The target is 4'-phosphopantetheinyl transferase from Actinomycetes.

Target sequence: MIEELLPDGVAAVEAFGDPPEAVLLPEEEEHVARAVDKRRREFTTGRHCARGALAKLGFPPVPLLPGPKREPGWPEGVVGSITHCNGYRAAVAARTEAVWTLGIDAEPNQPTPEGVLAAVALPREQDMVALLGGRDSSVHWDRLLFSAKESVYKSWFPLTRRWLGFEDAELVLGRDGTFTARVLVEHPVVDGRVVSGFTGRWLAREGFVVTAIAVPAR

Starting minibinder sequence: MNLAKILKDFLGIDIIPDSMSDEEVVKFFIENPDSEKLEELFRDYDETTIMLVHALIKFAEKNLKKSR

Backbone model:
């Protein structure tokens, strides 16, 4: 499913549940020692998928420790992203020679809870969600917008090591399975490239919405 | 907005009692503004969960000030 959103240089592994063979490495265990069972299973299966993606790139199984902002700690020379929602886990990875930054997010294809859209969406984005909903009610565009913004942050943070709030990006969702994001804060320069926005792809299938950003290396 | 319920049901954050009002939840996070203390509270959660918590608290705080 998620593989369809990604260019050929990106390895992807997904699971529609928590397979019993999914295990943590010893170094990862302390980071879920106090987590409830649901959280522990999400973390465990996410790391299992991530090691599967790394294996496709030729890497041995390595611990993926959370960083200061809880981001996954990828090995040197790798960019990647992990996502989970109820009934779905996925991880993607690529070598930095092929992909500059990578971000994914999966959500149930369901409305956001009351109040969440107003907290995460700009006025123009709220108007967009309403218009799209009028055209196609099979997609919960509020949930999709939320997912796309998560993918933007996951693509932004590894490049910049800076916060990007929901109000700091303006997104446009296309009915053709595309989206664009415009960064509304000062645009940093990273590796000689201006970080002014992102383009990504999305799909709605099997009760999920999934978003992905993969920015090619130069 | 039912902030305590959103935190629990949508984000899986169960350290806040369901019975807390939005004002009480906002007060809890404002009185613990230290990133180290917030980091300790969310040590077992993903990066994007923390991002959304911050957005929800900021939005709820703004709305409570307007309602007073």
């Amino acid at each position: 499913m998620i593989e369809e959103l990604l260019p050929d240089g990106v390895a992807a592994v997904e699971a529609f549940g928590d397979p019993p063979e999914a295990v943590l490495l010893p170094e990862e265990e302390e980071h879920v020692a106090r987590a409830v069972d649901k959280r522990r299973r999400e973390f465990t299966t996410g790391r299992h998928c991530a090691r599967g993606a790394l294996a496709k790139l030729g890497f041995p199984p390595v611990p993926l420790l959370p960083g200061p902002k809880r981001e996954p700690g990828w090995p040197e020379g790798v960019v990647g992203s992990i996502t989970h929602c109820n009934g779905y886990r996925a991880a993607v990875a690529a070598r930095t020679e092929a992909v500059w930054t990578l971000g994914i997010d999966a959500e149930p294809n369901q409305p956001t809870p009351e109040g969440v859209l107003a907290a995460v969406a700009l006025p123009r984005e709220q108007d967009m969600v309403a218009l799209l909903g009028g055209r196609d009610s099979s997609v919960h565009w509020d949930r999709l917008l939320f997912s796309a913004k998560e993918s933007v942050y996951k693509s932004w943070f590894p490049l910049t090591r800076r916060w990007l709030g929901f109000e700091d990006a303006e997104l446009v969702l296309g009915r053709d399975g595309t989206f664009t994001a415009r960064v509304l804060v000062e645009h940093p320069v990273v590796d000689g490239r201006v970080v002014s926005g992102f383009t990504g792809r999305w799909l709605a299938r099997e009760g999920f919405v999934v978003t992905a950003i993969a920015v090619p290396a130069r | 907005m039912n902030l305590a319920k959103i935190l629990k049901d949508f984000l899986g954050i169960d350290i806040i009692p369901d019975s807390m009002s939005d004002e009480e939840v906002v007060k809890f996070f404002i009185e613990n503004p230290d990133s180290e203390k917030l980091e300790e509270l969310f040590r077992d959660y993903d990066e994007t969960t923390i991002m959304l918590v911050h957005a929800l608290i900021k939005f709820a705080e703004k709305n409570l000030k307007k309602s007073r």

All structures and outcomes here are computed predictions, not laboratory measurements.

Claim: the Phe10Lys/Thr48Ile variant and the starting design, our first template, bind the target about equally. True or false?

Prediction: False; the variant is expected to bind far worse, and cannot be placed reliably on the target. In the template, Phe10 rests against the target's Pro113, Val116, Arg143 and Phe146, and Thr48 against its Glu150 and Lys154. Lysine in a largely nonpolar patch and isoleucine beside charged residues are both plausible culprits.

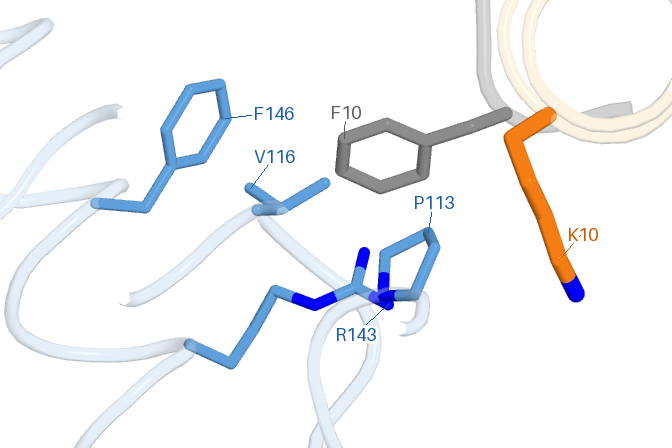
Phe10Lys, old side chain in gray and new in orange, with target Pro113, Val116, Arg143 and Phe146 in blue. Each close-up shows one of several predicted models, with close polar atoms joined by dashes; the text goes by what most predictions agree on, which may be fewer bonds.

Does the Leu11Ile/Glu39Ser/Asp46Tyr/Leu56Val variant bind more tightly or more loosely than the template?

Prediction: More loosely, as modelled. Binder loop position 46 trades a hydrogen bond with target His84 for one with target Arg47. In binder helix 4, Leu56 lies against target Val116, whereas the shorter valine only grazes target Ala119, which may loosen the nonpolar packing.

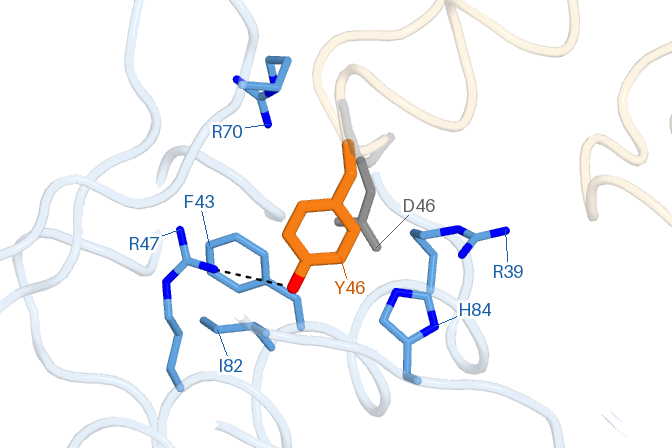
Asp46Tyr with target residues including Arg47 and His84.

Does Asp46Ser/Met51Arg improve recognition of the target?

Prediction: Yes, predicted recognition improves, and this variant becomes the template. Like methionine, Arg51 in binder helix 4 lies against the target's aromatic Tyr153, Trp163 and Phe166, but it adds a salt bridge to target Glu150 and a hydrogen bond to the target's Leu164 backbone. A long chain with a charged tip seems to suit this pocket, although the two substitutions share the credit. The gain comes even though binder positions 46 and 43 lose hydrogen bonds to target His84 and Arg70, respectively.

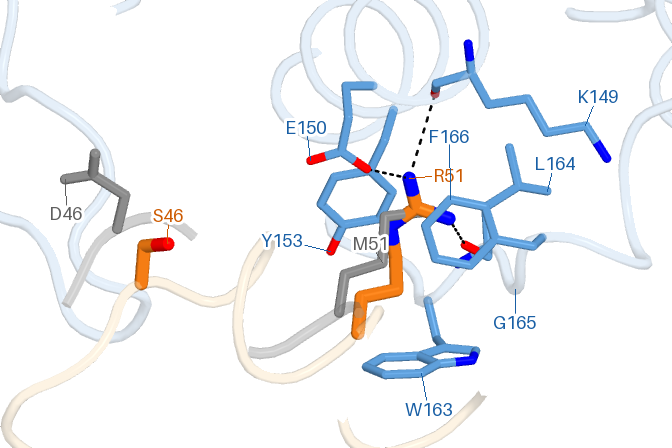
Met51Arg and Asp46Ser with target residues including Glu150, Tyr153, Trp163 and Phe166.

Is the Met1Phe/Leu11Arg/Ile13Met/Tyr45Phe variant expected to keep, gain or lose binding?

Prediction: It is likely to lose a great deal. Phe1 still meets target Gly115 and Met13 reaches target Pro113, but removing the hydroxyl from binder Tyr45 accompanies the loss of its hydrogen bond to target Arg39. The binder shifts, and its Ile6, Phe10 and Leu52 part from the target's Val116, Phe146 and Phe166. That lost packing may outweigh new polar contacts elsewhere.

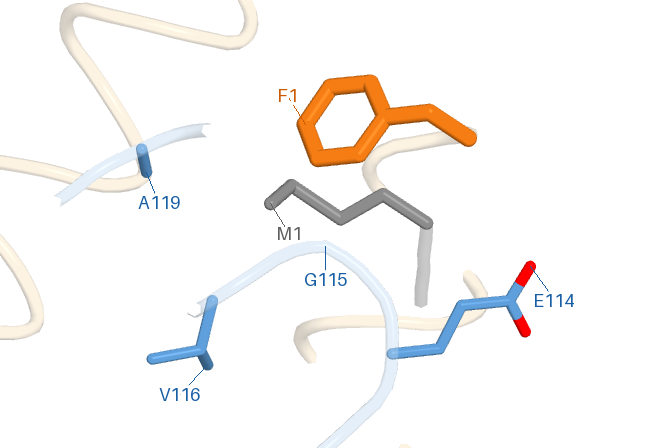
Met1Phe with target Glu114, Gly115, Val116 and Ala119.

Suppose Asp34Gly/Tyr45Thr/Phe59His/Arg68Gln is introduced. What happens to binding?

Prediction: Computed binding increases, and all four substitutions enter the template. His59 in helix 4 covers target Ala118 and Ala119 as phenylalanine does, while binder positions 34 and 68 stay clear of the target. Thr45 gives up tyrosine's hold on target Arg39, but backbone hydrogen bonds now link binder Asp44 to that arginine and binder Glu47 to target Lys69. Perhaps a smaller residue lets this loop settle closer.

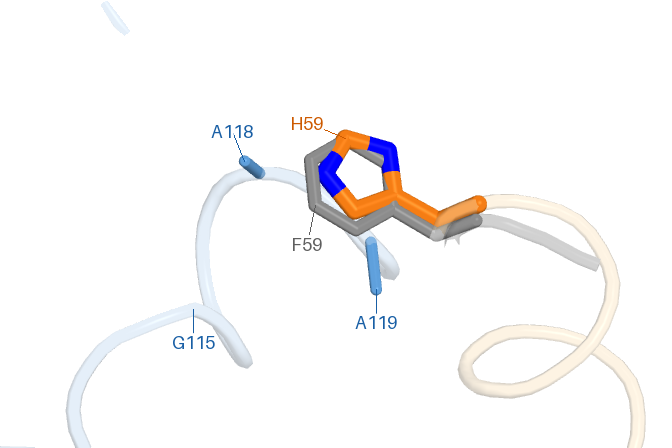
Phe59His with target Gly115, Ala118 and Ala119.

Claim: the Ile6Met/Arg43Trp/Glu47Thr variant and the template bind about equally. True or false?

Prediction: False; the variant is predicted to bind far worse. Binder Glu47, at the start of helix 4, leans on target Lys69, Tyr153 and Trp163 and hydrogen-bonds to the tyrosine. The shorter threonine still bonds to the Lys69 backbone but loses the tyrosine bond and the Trp163 contact, so reach may matter. Added packing by binder Met6 on target Gly115 and binder Trp43 on target Arg34 does not rescue the variant.

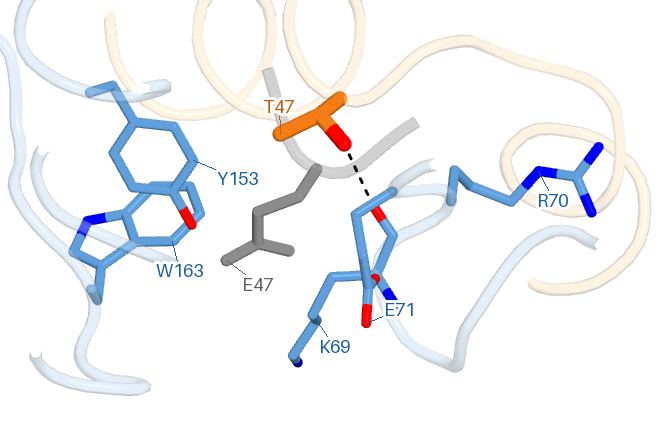
Glu47Thr with target residues including Lys69, Tyr153 and Trp163.

Does Asn32Ile/Ser35Thr confer better recognition of the target?

Prediction: No, modelled recognition worsens. Neither position, in binder helix 2 and the following loop, has a lasting target contact before or after. Binder Asp44 swaps its backbone hydrogen bond to target Arg39 for a salt bridge with target Arg70, but the contacts offer no clear explanation.

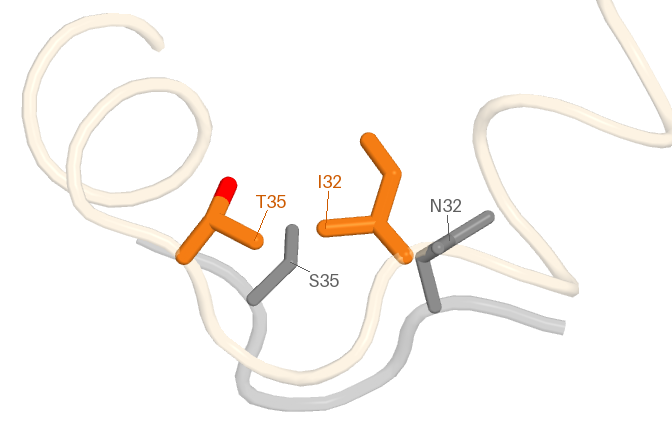
Asn32Ile and Ser35Thr, with no target residue near enough to draw.

Should we expect the Asp9Gln/Ile13Val/Phe42Lys variant to keep, gain or lose binding?

Prediction: It is expected to lose binding. Binder positions 9 and 13 remain off the interface, and Lys42 in helix 3 merely brushes target Arg70. Binder Thr48 gains a hydrogen bond to target Glu150, while binder Asp44 again loses its bond to target Arg39. These small changes leave the cause uncertain.

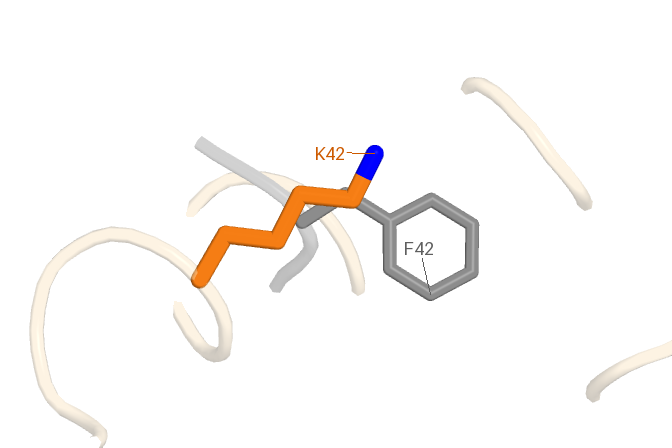
Phe42Lys, with no target residue close enough to show.

If Phe10Leu/Arg51Tyr/His54Tyr goes into the template, what happens to binding?

Prediction: Computed binding falls sharply. Binder Tyr51 keeps the aromatic neighbours and the bond to target Leu164 but, being uncharged, cannot form the salt bridge with target Glu150, a plausible cause. The smaller Leu10 hardly reaches target Pro113, while Tyr54 meets target Trp163 as histidine does. The whole binder also moves, pulling its Met1 and Ile6 off target Gly115 and Val116, respectively.

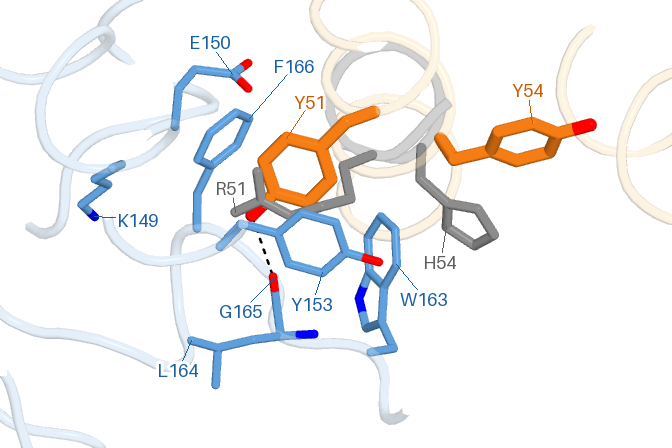
Arg51Tyr and His54Tyr with target residues including Glu150, Tyr153 and Trp163.

Claim: the Phe10Trp/Glu47Pro/Arg51Met/His59Met variant binds about as well as the template. True or false?

Prediction: False; it is modelled to bind worse. Binder Trp10 adds packing on target Val116 and Phe146, and Met59 retains the contacts of histidine. However, Pro47 lacks glutamate's hydrogen bonds to target Lys69 and Tyr153, and Met51 lacks arginine's polar links to target Glu150 and Leu164. Binder Lys58 also loses its salt bridge to target Glu167. Extra nonpolar contact seems a poor exchange for these interactions.

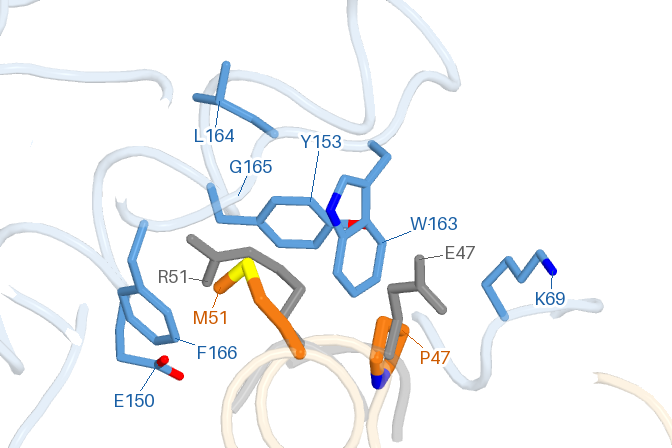
Arg51Met and Glu47Pro with target residues including Lys69, Glu150 and Tyr153.

Would you say the Phe10Leu/Phe42Lys/Asp44Asn/Ile50Leu variant binds more tightly or more loosely than the template?

Prediction: It is expected to bind more tightly, and becomes the new template. Binder Asn44 settles against target Val36 and hydrogen-bonds to its backbone. Target Arg70 now makes backbone hydrogen bonds with binder Lys42 and Thr45 and a salt bridge with binder Glu47, which lets go of target Lys69. Leu10 and Leu50 only skim the target. Because Phe10Leu and Phe42Lys also appear in losing variants, the rearrangement around Asn44 is a tempting explanation, though no variant isolates it.

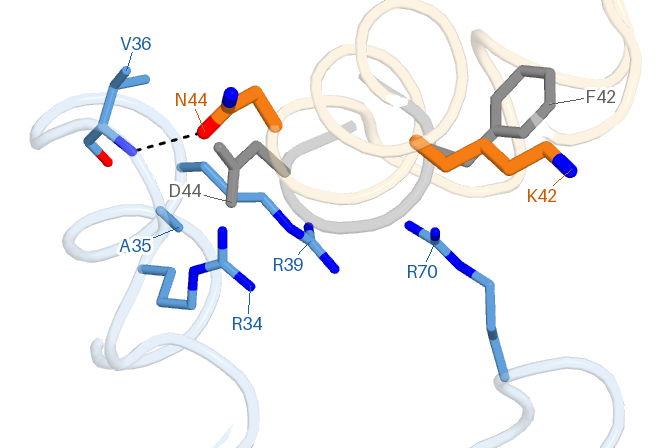
Asp44Asn and Phe42Lys, with the old binder overlaid on the new pose, beside target Arg34, Ala35, Val36, Arg39 and Arg70.

Does Leu11Arg/Glu36Met/Arg43Lys/Arg51Tyr improve recognition?

Prediction: No, predicted recognition is far worse, and no dependable bound arrangement emerges. The substitutions remove the charges behind the template's salt bridges from Glu36 to target Arg34 and from Arg51 to target Glu150. That may explain the collapse, although Leu11Arg, also present in an earlier heavy loss, could contribute.

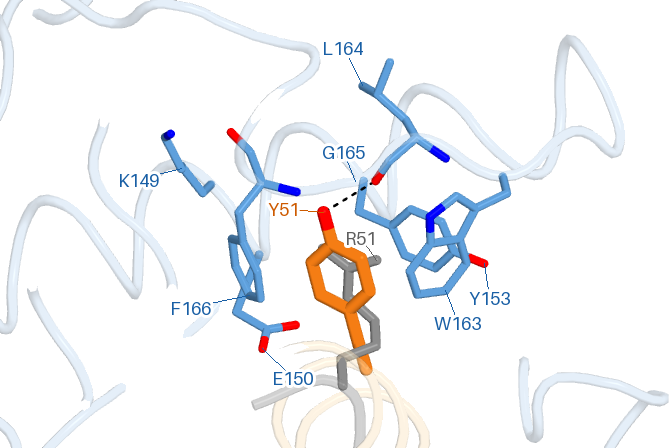
Arg51Tyr with target residues including Glu150, Trp163 and Phe166.

Is the Ile6Trp/Ser46Lys/Leu52Glu/His59Leu variant likely to keep, gain or lose binding?

Prediction: It is predicted to lose binding. Binder Trp6 lies against target Glu114 and Gly115, Lys46 bonds to the backbone of target His84, and Leu59 retains the contacts of histidine. But Glu52 puts a charge against target Phe146 and gives up leucine's contact with target Val116, probably a poor match for this greasy surface. Nearby, binder Thr48 loses its packing on Phe146 and its hydrogen bond to target Glu150.

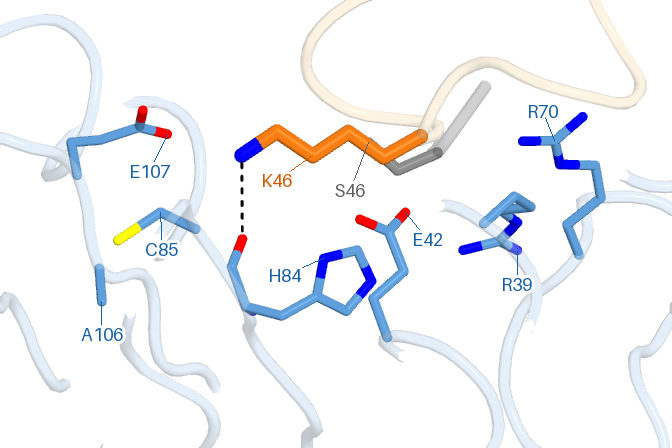
Ser46Lys with target residues including Glu42, His84 and Glu107.

Suppose the template receives Ile15Gly/Pro33Lys/Ser35Thr. What happens to binding?

Prediction: Computed binding stays about the same, and the template is retained. All three positions lie in binder loops with no persistent target contact. Ser35Thr is tolerated here, hinting that Asn32Ile matters more in their shared loss, though the templates differ.

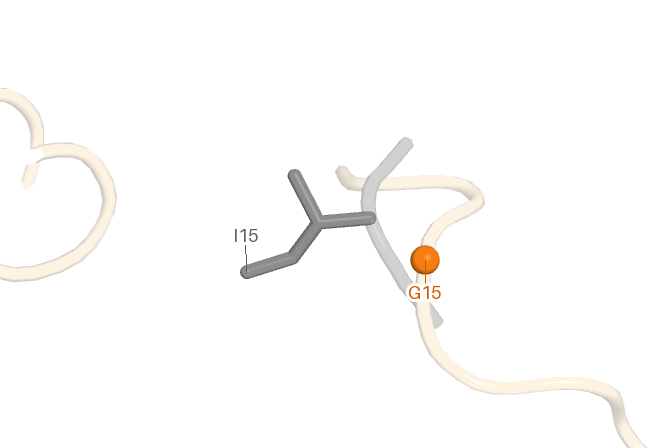
Ile15Gly, with no target residue near enough to appear.

Claim: the Ile6Thr/Pro33Lys/Lys66Ala variant and the template bind about equally. True or false?

Prediction: False; the variant is predicted to bind better, and its substitutions are kept. In binder helix 1, Ile6 only grazes target Pro113 and Glu114, whereas threonine hydrogen-bonds to the Glu114 backbone, and binder Leu10 now sits against Pro113. Binder positions 33 and 66 stay off the interface, making Thr6 the likeliest contributor, though it is not tested alone.

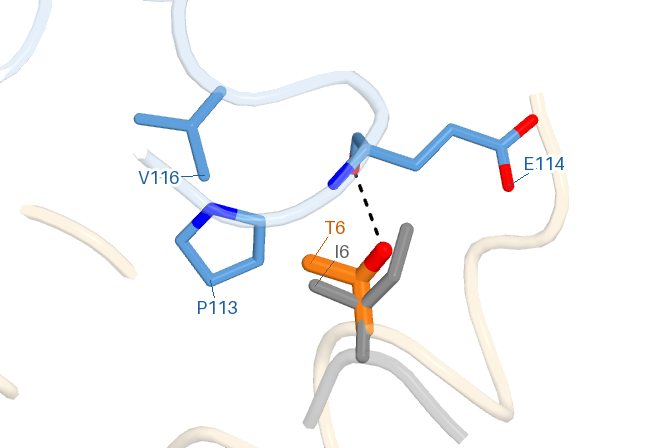
Ile6Thr with target Pro113, Glu114 and Val116.

This last variant is the best overall, with a confidently modelled interface and far better predicted binding than the start. It carries Ile6Thr, Phe10Leu, Pro33Lys, Asp34Gly, Phe42Lys, Asp44Asn, Tyr45Thr, Asp46Ser, Ile50Leu, Met51Arg, Phe59His, Lys66Ala and Arg68Gln.

Final sequence: MNLAKTLKDLLGIDIIPDSMSDEEVVKFFIENKGSEKLEELKRNTSETTLRLVHALIKHAEKNLKASQ

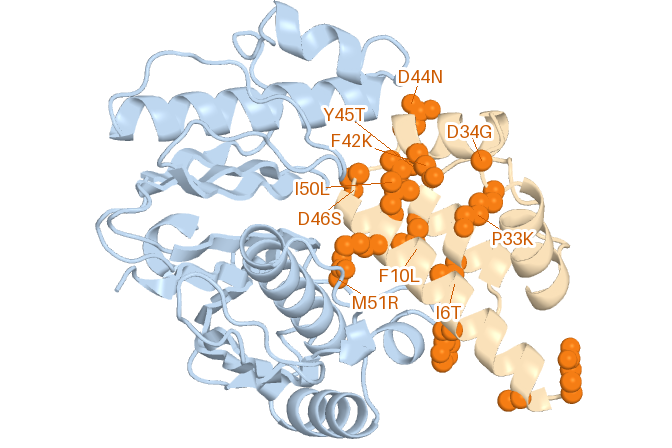
The final complex, with the target in pale blue, the binder in pale orange and side chains that differ from the start as orange spheres.

Since substitutions always come in groups, the preferences of single positions are inferences. The predictions favor an interface built on binder helix 4, with arginine at 51 lying among target Tyr153, Trp163 and Phe166 and pairing with target Glu150. Around it, they favor glutamate at 47 for target Arg70, threonine at 48 for target Glu150, leucines at 52 and 56 for the nonpolar surface around target Val116, and lysine at 58 for target Glu167. Histidines at 54 and 59 cover the target's Trp163 and its Ala118 and Ala119.

In binder helix 3 and the following loop, the predictions favor Glu36 opposite target Arg34, Asn44 against target Val36, small polar residues at 45 and 46, and backbone hydrogen bonds to target Arg70. In helix 1, they favor a small hydrogen-bonding residue at 6 and a nonpolar one at 10. They disfavor variants that put charge at binder positions 10 or 52, place arginine at 11, shorten Glu47, or replace Arg51 with an uncharged residue, especially tyrosine.